Walking through a designed minibinder for a DUF4325 domain protein

The target is a DUF4325 domain-containing protein from Clostridium bornimense, and the binder is a 64-residue minibinder built from short helices. Every structure and every effect described here was computed; no binding was measured.

Target sequence: MVKLIVKNITGGNTSQDEATLLKQIIYENLEEYIELDFLGMDKIPSTFFFTLFSDLIYNKGRNFIIDKIKITNLKNPDAYNRMINGTNF
Starting binder: MMLTVEQVEEVKNRLKERYPGEEAKEIDDMLPDEEVSEPLLVSVFIAMYPQYADSLLELIREVQ

Predicted complex (target, then binder):
């Protein structure tokens, strides 16, 4: 399992550039199970989650993300849950 | 087209006026605290918040 500490990767920023950076790191580690640890970050906007996961959901499906990626220490889990439990794109 | 930080905050405030109460808490998740592209924001609402997508489109036109 690869643990990615989001604050260390993004510098605590939730801009689209940082979402794209984190997306690239996730793609580089898809051979492993991944933990995304949001410790020390504030609420994460839905635009961040959409940029992070939309292509992966489209190409591999939501079940792939559920099986591969564990989310920890997220202050606003409802935004993530809307992304992962929503309808197809 | 990009919405500026000020336009994003205005859209957020107007959504909270249209949907006061419990829904207002979730509106803070829907929009970032930064500038954002209009196509991205529309895509997010269609995918995650379809019940608010028409309101978003109206408000985007109003703040520009």
């Amino acid at each position: 399992m690869v643990k990615l500490i989001v604050k260390n990767i993004t510098g605590g920023n939730t801009s689209q550039d940082e979402a794209t950076l984190l997306k690239q790191i996730i793609y580089e580690n898809l051979e492993e199970y991944i933990e995304l640890d949001f410790l020390g970050m504030d609420k994460i906007p839905s635009t961040f989650f959409f940029t992070l996961f939309s292509d992966l959901i489209y190409n591999k499906g939501r079940n792939f993300i559920i099986d591969k990626i564990k989310i920890t220490n997220l202050k606003n889990p409802d935004a993530y849950n809307r992304m992962i439990n929503g309808t197809n794109f | 087209m990009m919405l500026t930080v000020e336009q994003v905050e205005e859209v957020k405030n107007r959504l909270k006026e249209r949907y006061p109460g419990e829904e207002a808490k979730e509106i803070d998740d829907m929009l970032p605290d930064e500038e954002v592209s209009e196509p991205l924001l529309v895509s997010v609402f269609i995918a995650m918040y379809p019940q608010y997508a028409d309101s978003l489109l109206e408000l985007i036109r109003e703040v520009q």

The site poses a mixed chemical problem. Phe50 on a target helix and Phe89 at the chain's end offer aromatic surface, which calls for nonpolar partners. Around them sit the positive charges of Lys43, Arg62 and Arg82, which call for acids. Ser46 and Thr87 present backbone groups that need hydrogen-bonding partners. A binder must satisfy all three demands with one small surface.

The starting design met them with helix 2 and helix 3. On helix 2, Glu26 and Asp28 formed salt bridges with the target's Arg82 and Lys43, while Asp29 bonded to Ser46. On helix 3, Leu40, Val44 and Ala47 lay against Phe50. Each round below altered the working design, meaning the best version so far.

1. The first mutation was Asp29 to Lys, on helix 2. Asp29 paired backbone to backbone with the target's Ser46, made a further backbone hydrogen bond to that residue, hydrogen-bonded to Asn76 and packed against Asn76 and Ala79. Following Asp29 to Lys, the complex with the target was predicted to be far less stable, so Asp29 stayed. The model found no reliable placement for the variant, leaving no new contacts to read. A likely reason is charge: the swap put a positive side chain in the neighborhood of the target's own Lys43.

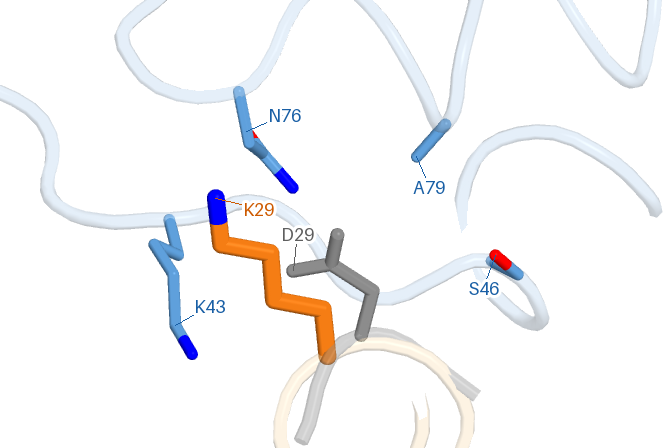
Asp29 to Lys laid onto the earlier design's pose, with the old side chain gray, the new one orange and the target's Lys43, Ser46, Asn76 and Ala79 blue. Here and below, any dashes link polar atoms that lie close in one sampled model; the text counts only contacts that most of the models share.

2. This round combined Pro32 to Asp, in the loop after helix 2, with Leu40 to Met and Val44 to Ile, both on helix 3. Pro32 packed on the target's Pro45; Leu40 on Gln16, Thr47 and Phe50; Val44 on Ser46, Thr47 and Phe50. Status of the triple mutation: predicted affinity greatly diminished versus the working design, which went forward unchanged. Again no dependable pose emerged. Asp32 would bring charge to a nonpolar contact, which may have hurt, but the three changes cannot be separated.

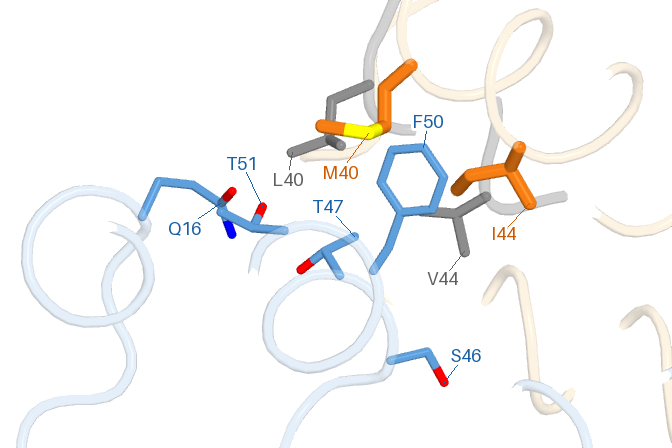
Leu40 to Met and Val44 to Ile beside the target's Gln16, Ser46, Thr47, Phe50 and Thr51.

3. Next came Leu41 to Phe, on helix 3. Leu41 sat at the edge of the interface, only just reaching the target's Thr47. The binder with Leu41 to Phe was predicted to underperform the working design by a wide margin, and Leu41 was retained. The variant's position could not be modelled with confidence. Perhaps the larger aromatic ring had no room here, though no contacts are available to test that idea.

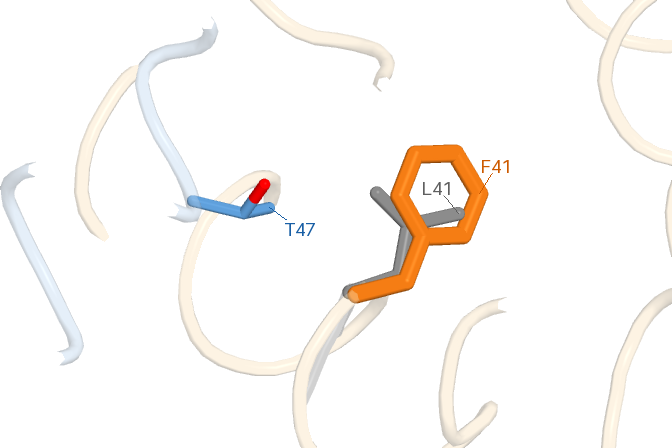
Leu41 to Phe near the target's Thr47.

4. The mutation here was Ser43 to Lys, on helix 3, where Ser43 packed on the target's Phe50. Ser43 to Lys, applied to this binder, was predicted to yield a tighter binder of the target, and it joined the working design. Lys43 of the binder (not to be confused with the target's Lys43) still packed on Phe50. Its longer hydrocarbon chain probably covers more of the ring than serine could.

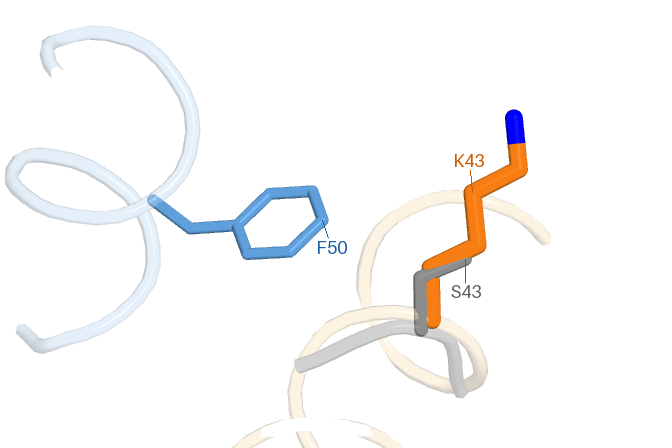
Ser43 to Lys against the target's Phe50.

5. Glu35 to Ala changed a loop residue that had no steady contact with the target. There was nevertheless reason to expect, from the computed result, that Glu35 to Ala makes binding to the target much weaker, and Glu35 was kept. Ala35 touched nothing either, but Ala47, on helix 3, lost its packing on Phe50. The contacts do not explain so large an effect.

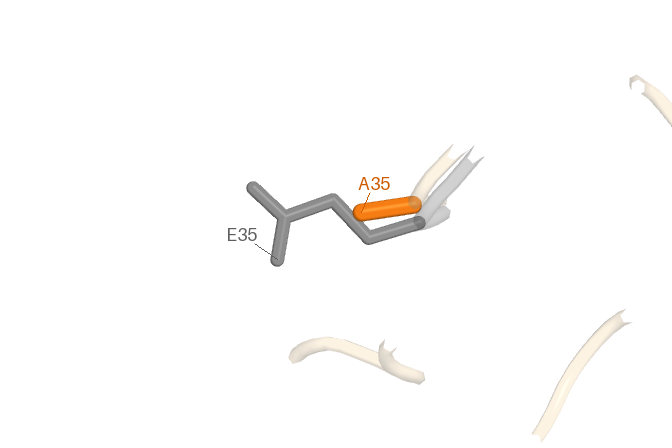
Glu35 to Ala, with no target residue close enough to be drawn.

6. Three mutations came together: Asp28 to Glu and Asp29 to His on helix 2, and the binder's Lys43 to Asp on helix 3. Asp28 held a salt bridge with the target's Lys43, Asp29 made the Ser46 and Asn76 contacts described in round 1, and the binder's Lys43 packed on Phe50. Following this trio, the complex was predicted to be far less stable, and none of it was adopted. Glu28 made no steady contact. His29 kept the backbone pairing with Ser46 and packed on the target's Lys43, but lost the Asn76 bond. Asp43 still touched Phe50, while Pro32 lost Pro45. Fewer polar contacts may be part of the reason; no single change can be blamed.

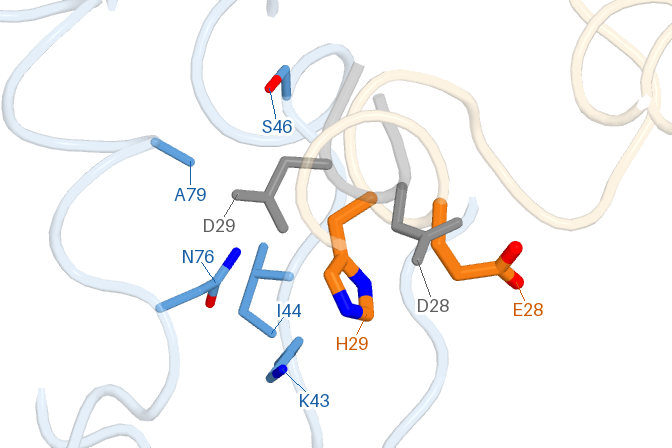
Asp28 to Glu and Asp29 to His near the target's Lys43, Ile44, Ser46, Asn76 and Ala79.

7. This round again took Asp28 to Glu, now with Asp29 to Gln and, on helix 3, Ala47 to Tyr. Asp28 and Asp29 had the contacts just described; Ala47 packed on Phe50 and Phe89 and made a backbone hydrogen bond to Thr87. Status of the three mutations: affinity predicted to improve over the working design, which took up all of them. Glu28 again lost the salt bridge. Gln29 kept its hydrogen bonds to Ser46 and Asn76. Tyr47 packed on Phe50, Met83, Gly86, Thr87 and Phe89, hydrogen-bonded to Arg62 and to the backbone of Met83, and paired backbone to backbone with Thr87. The larger aromatic surface at 47 is a plausible source of the gain, but this round does not isolate it.

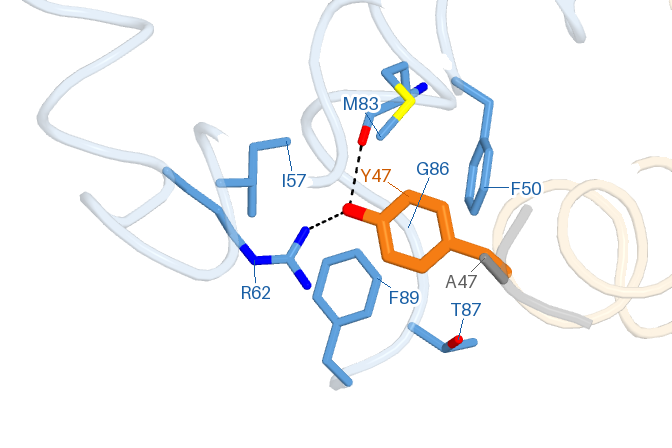
Ala47 to Tyr among the target's Phe50, Ile57, Arg62, Met83, Gly86, Thr87 and Phe89.

8. Tyr47 to Trp tested another aromatic residue at the helix 3 position whose contacts were just listed. The binder with Tyr47 to Trp was predicted to underperform the working design by far, so Tyr47 remained. Trp47 packed on Phe50, Ile57, Arg62 and Phe89 and kept its bond to the Met83 backbone, but lost the pairing with Thr87. On helix 2, Met30 replaced Gln29 in the backbone pairing with Ser46, and Gln29 lost Asn76. Tryptophan's extra bulk probably forced this rearrangement.

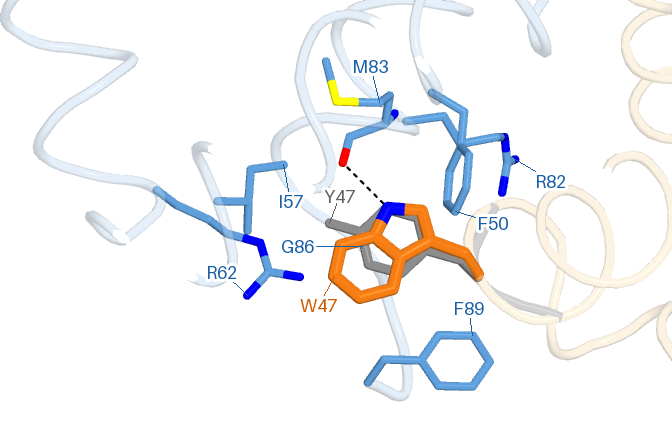
Tyr47 to Trp beside the target's Phe50, Ile57, Arg62, Arg82, Met83, Gly86 and Phe89.

9. The mutations were Pro32 to Val and Glu34 to Ser in the loop, with Tyr47 to Gln on helix 3. Pro32 now packed on Thr47 and Glu34 on Ser15, while Tyr47 had the broad set of contacts from round 7. This combination, applied to this binder, was predicted to yield a much looser binder of the target, and the working design stood. No trustworthy pose was available. Losing the aromatic ring at 47 could account for some of the damage, but the round cannot show how much.

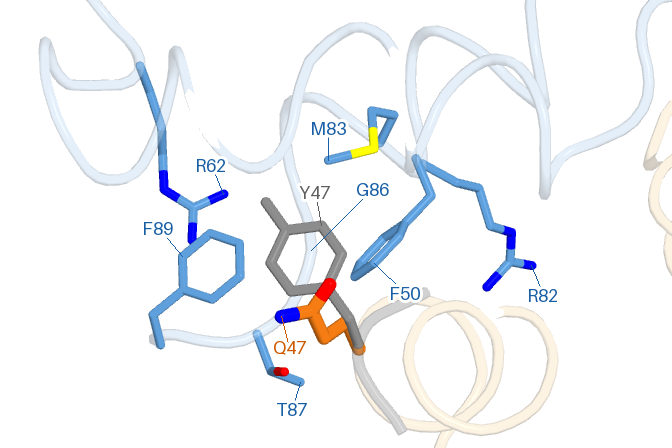
Tyr47 to Gln laid onto the earlier design's pose, near the target's Phe50, Arg62, Arg82, Met83, Gly86, Thr87 and Phe89.

10. Gln51 to Glu altered helix 4, where Gln51 came only marginally close to the target's Arg82. There was reason to expect, on the computed evidence, that Gln51 to Glu makes binding to the target stronger, and Glu51 was carried forward. It formed a salt bridge with Arg82, while Met48 gained packing on Phe50 and Pro50 on Thr87. The likely reason is simple: an acid suits a positively charged partner better than a neutral amide does.

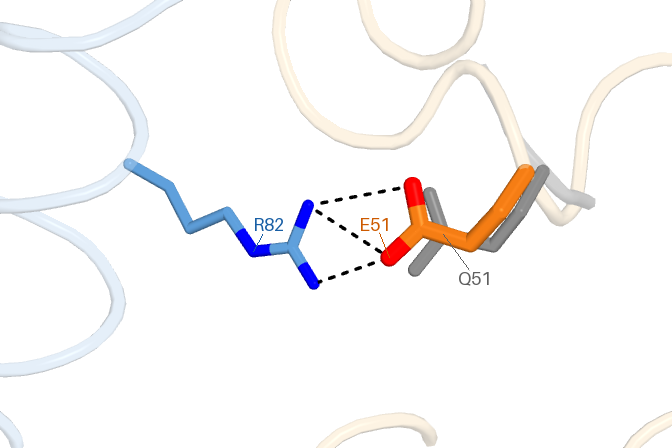
Gln51 to Glu facing the target's Arg82.

11. Leu31 to Met changed a loop residue that grazed the target's Pro45. Following Leu31 to Met, the complex was predicted to be equally stable, and the working design kept Leu31. Met31 and Glu28 each made a backbone hydrogen bond to the target's Lys43, and Met30 paired with the Ser46 backbone. Against that, Gln29 lost its bonds to Ser46 and Asn76, and the binder's Lys12 came near the target's Lys43, like charge facing like. These gains and losses may roughly cancel.

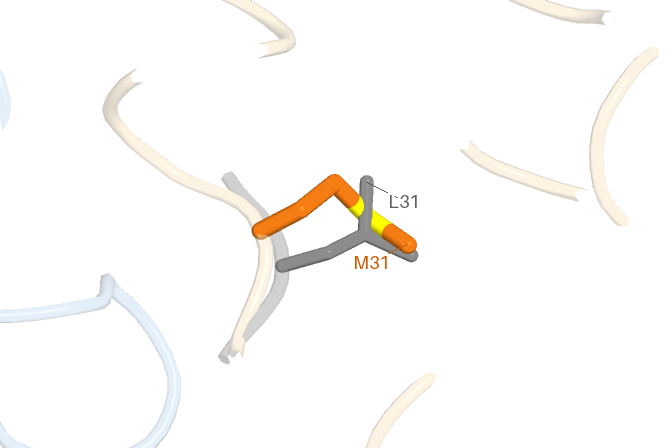
Leu31 to Met, with no target residue close enough to be drawn.

12. Gln29 to Glu returned to helix 2, where Gln29 hydrogen-bonded to Ser46 through its backbone and also to Asn76. Status of Gln29 to Glu: predicted affinity retained from the working design, which continued with Gln29. Glu29 kept the backbone pairing with Ser46 and the bond to Asn76, but lost the additional backbone bond to Ser46. Packing by Met48 on Phe50 and Pro50 on Thr87 also disappeared. Glutamate is close to glutamine in size and also polar, which may be why the swap was tolerated.

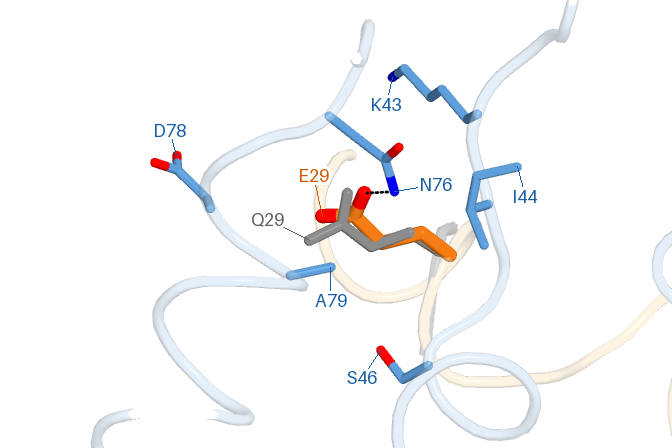
Gln29 to Glu near the target's Lys43, Ile44, Ser46, Asn76, Asp78 and Ala79.

13. Here Gln29 to Asp on helix 2 was joined by Glu34 to Asp and Tyr49 to Phe, both in loops. Gln29 made the bonds just described, Glu34 packed on Ser15, and Tyr49 hydrogen-bonded to Ser46 while packing on Ser46 and Arg82. The binder with these three mutations was predicted to underperform the working design badly, and all were dropped. Asp29 gained a salt bridge with the target's Lys43 but lost its bonds to Ser46 and Asn76. Asp34 hardly reached Ser15. Phe49 kept its packing but, lacking a hydroxyl, lost its hydrogen bond. Met30 took up pairing with Ser46, and Ile46 lost a backbone bond to Thr87. Lost polar contacts probably outweighed the new salt bridge, with the blame unassigned.

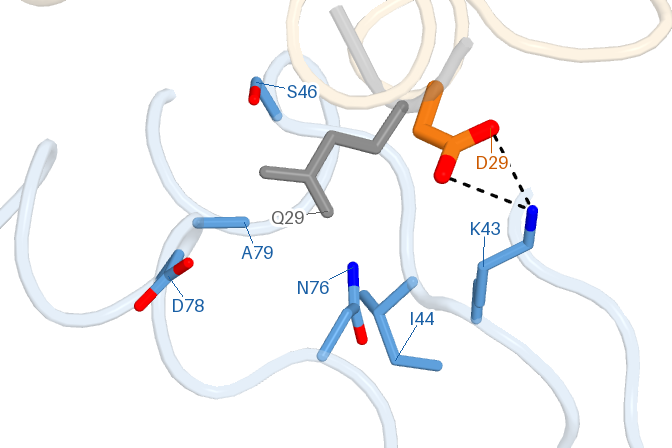
Gln29 to Asp near the target's Lys43, Ile44, Ser46, Asn76, Asp78 and Ala79.

14. Tyr47 to Glu placed an acid on helix 3. In the working design Tyr47 still packed on Phe50, Met83, Gly86, Thr87 and Phe89, bonded to the Met83 backbone and paired with the Thr87 backbone, though its bond to Arg62 was no longer seen. Tyr47 to Glu, applied to this binder, was predicted to yield a far looser binder of the target, and Tyr47 stayed. Glu47 touched only Phe50 and Phe89 and made one backbone bond to Thr87, while Ile46 lost its own. A charged side chain is probably a poor match for two phenylalanines.

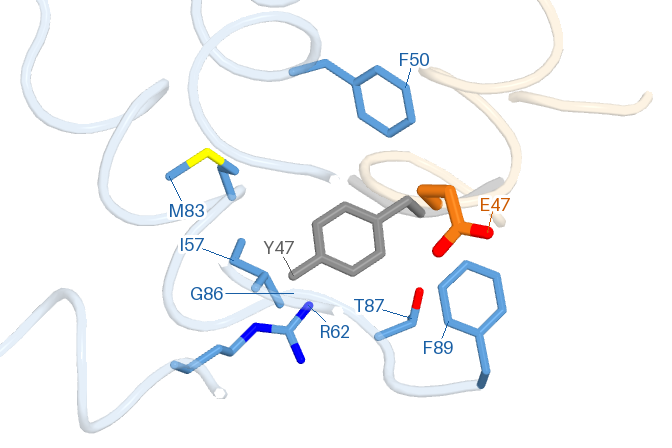
Tyr47 to Glu among the target's Phe50, Ile57, Arg62, Met83, Gly86, Thr87 and Phe89.

15. Pro50 to Leu changed a helix 4 residue that packed on Thr87. There was reason to expect, as modelled, that Pro50 to Leu makes binding to the target much weaker, and Pro50 was retained. The variant settled into no reliable pose. Both side chains are nonpolar, so polarity does not explain the result, and the contacts offer no further clue.

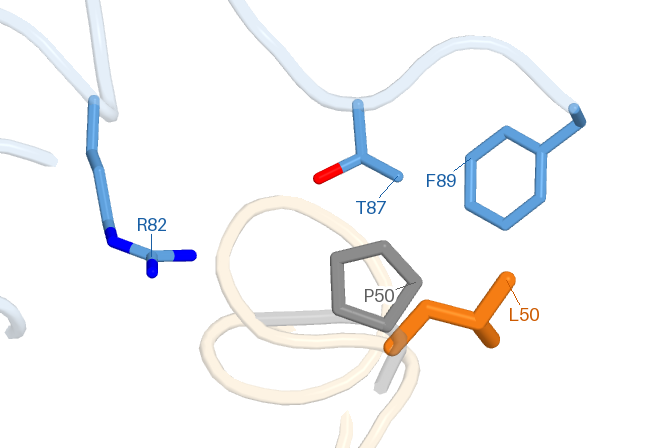
Pro50 to Leu near the target's Arg82, Thr87 and Phe89.

16. Tyr47 to Gln, part of the combination in round 9, was now made alone, replacing the contacts listed in round 14. Following Tyr47 to Gln, the complex was predicted to be far less stable, and the working design again kept Tyr47. Gln47 packed on Phe50 and Phe89 but made no hydrogen bond, and both Ile46 and Pro50 lost contact with Thr87. Glutamine is polar without being aromatic, which probably suits this greasy surface poorly.

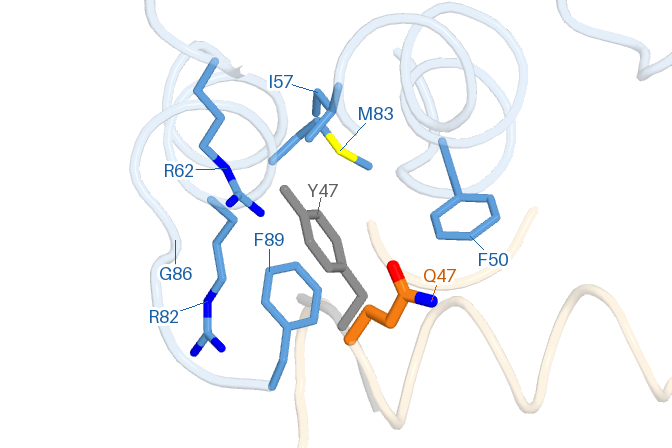
Tyr47 to Gln beside the target's Phe50, Ile57, Arg62, Arg82, Met83, Gly86 and Phe89.

17. This round joined Gln29 to Met on helix 2, the binder's Lys43 to Arg on helix 3, and Tyr49 to Gln in the loop after it. Gln29 bonded to Ser46 and Asn76, Lys43 packed on Phe50, and Tyr49 bonded to Ser46 and packed on Ser46 and Arg82. Status of the three mutations: predicted affinity greatly diminished versus the working design, which was left as it stood. No pose could be trusted. Methionine cannot replace glutamine's side-chain hydrogen bonding, which may have contributed, but the three effects remain entangled.

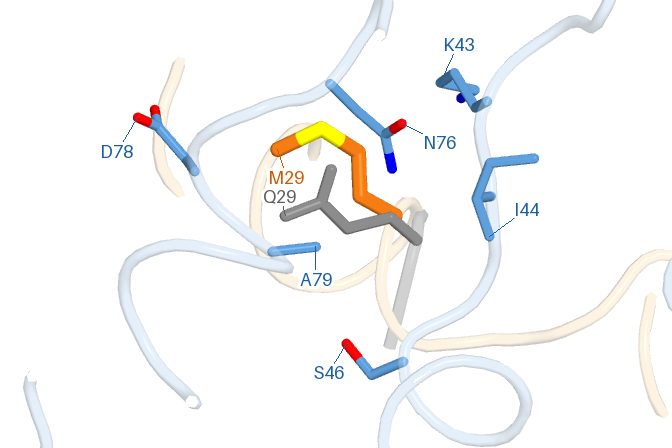
Gln29 to Met near the target's Lys43, Ile44, Ser46, Asn76, Asp78 and Ala79.

The best design overall was therefore the one reached in round 10. It carries Glu28, Gln29, Lys43, Tyr47 and Glu51, and is predicted to bind far better than the starting design.

Final binder: MMLTVEQVEEVKNRLKERYPGEEAKEIEQMLPDEEVSEPLLVKVFIYMYPEYADSLLELIREVQ

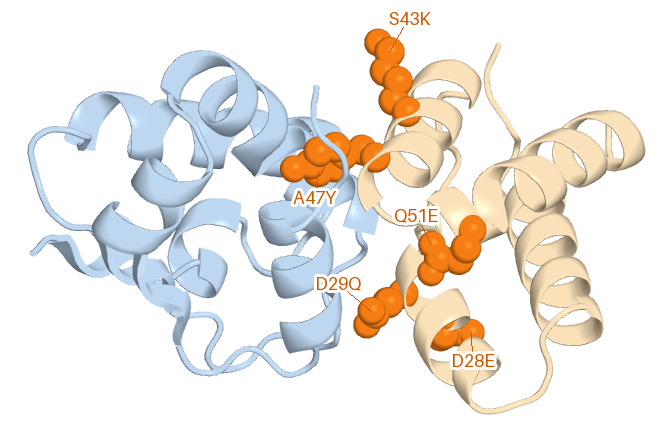
The whole final complex, with the target pale blue, the binder pale orange and the side chains that differ from the start shown as orange spheres.

What does this target want from a binder? The predictions favor a tyrosine at position 47, facing Phe50, Phe89 and the Thr87 backbone. Trp, Glu and Gln each failed there alone, and each lost the backbone-to-backbone pairing with Thr87 along with packing on Met83 and Gly86. Tyrosine's original gain, however, arrived with two other mutations.

Beside it, position 43 favors a long lysine lying on Phe50. Arg82 favors acids: Glu51 helped on its own, and Glu26 held its salt bridge in the final design as in the first. At position 29, a medium-length polar side chain, Gln or Glu, works about equally well next to Ser46 and Asn76. Lys alone is best avoided there; His, Asp and Met appeared only in losing combinations. The salt bridge from position 28 to the target's Lys43 seems dispensable, since the final design lacks it.

Leu41, Pro50 and Glu35 are best left alone, even though their contacts are slight or absent and do not fully explain why. Tyr49, Leu40, Val44, Pro32 and Glu34 also merit caution, but they were changed only in company, so their individual importance remains unsettled. Broadly, the predictions favor aromatic and hydrocarbon surface over the phenylalanines, acids toward Arg82, and intact backbone bonding at Ser46 and Thr87.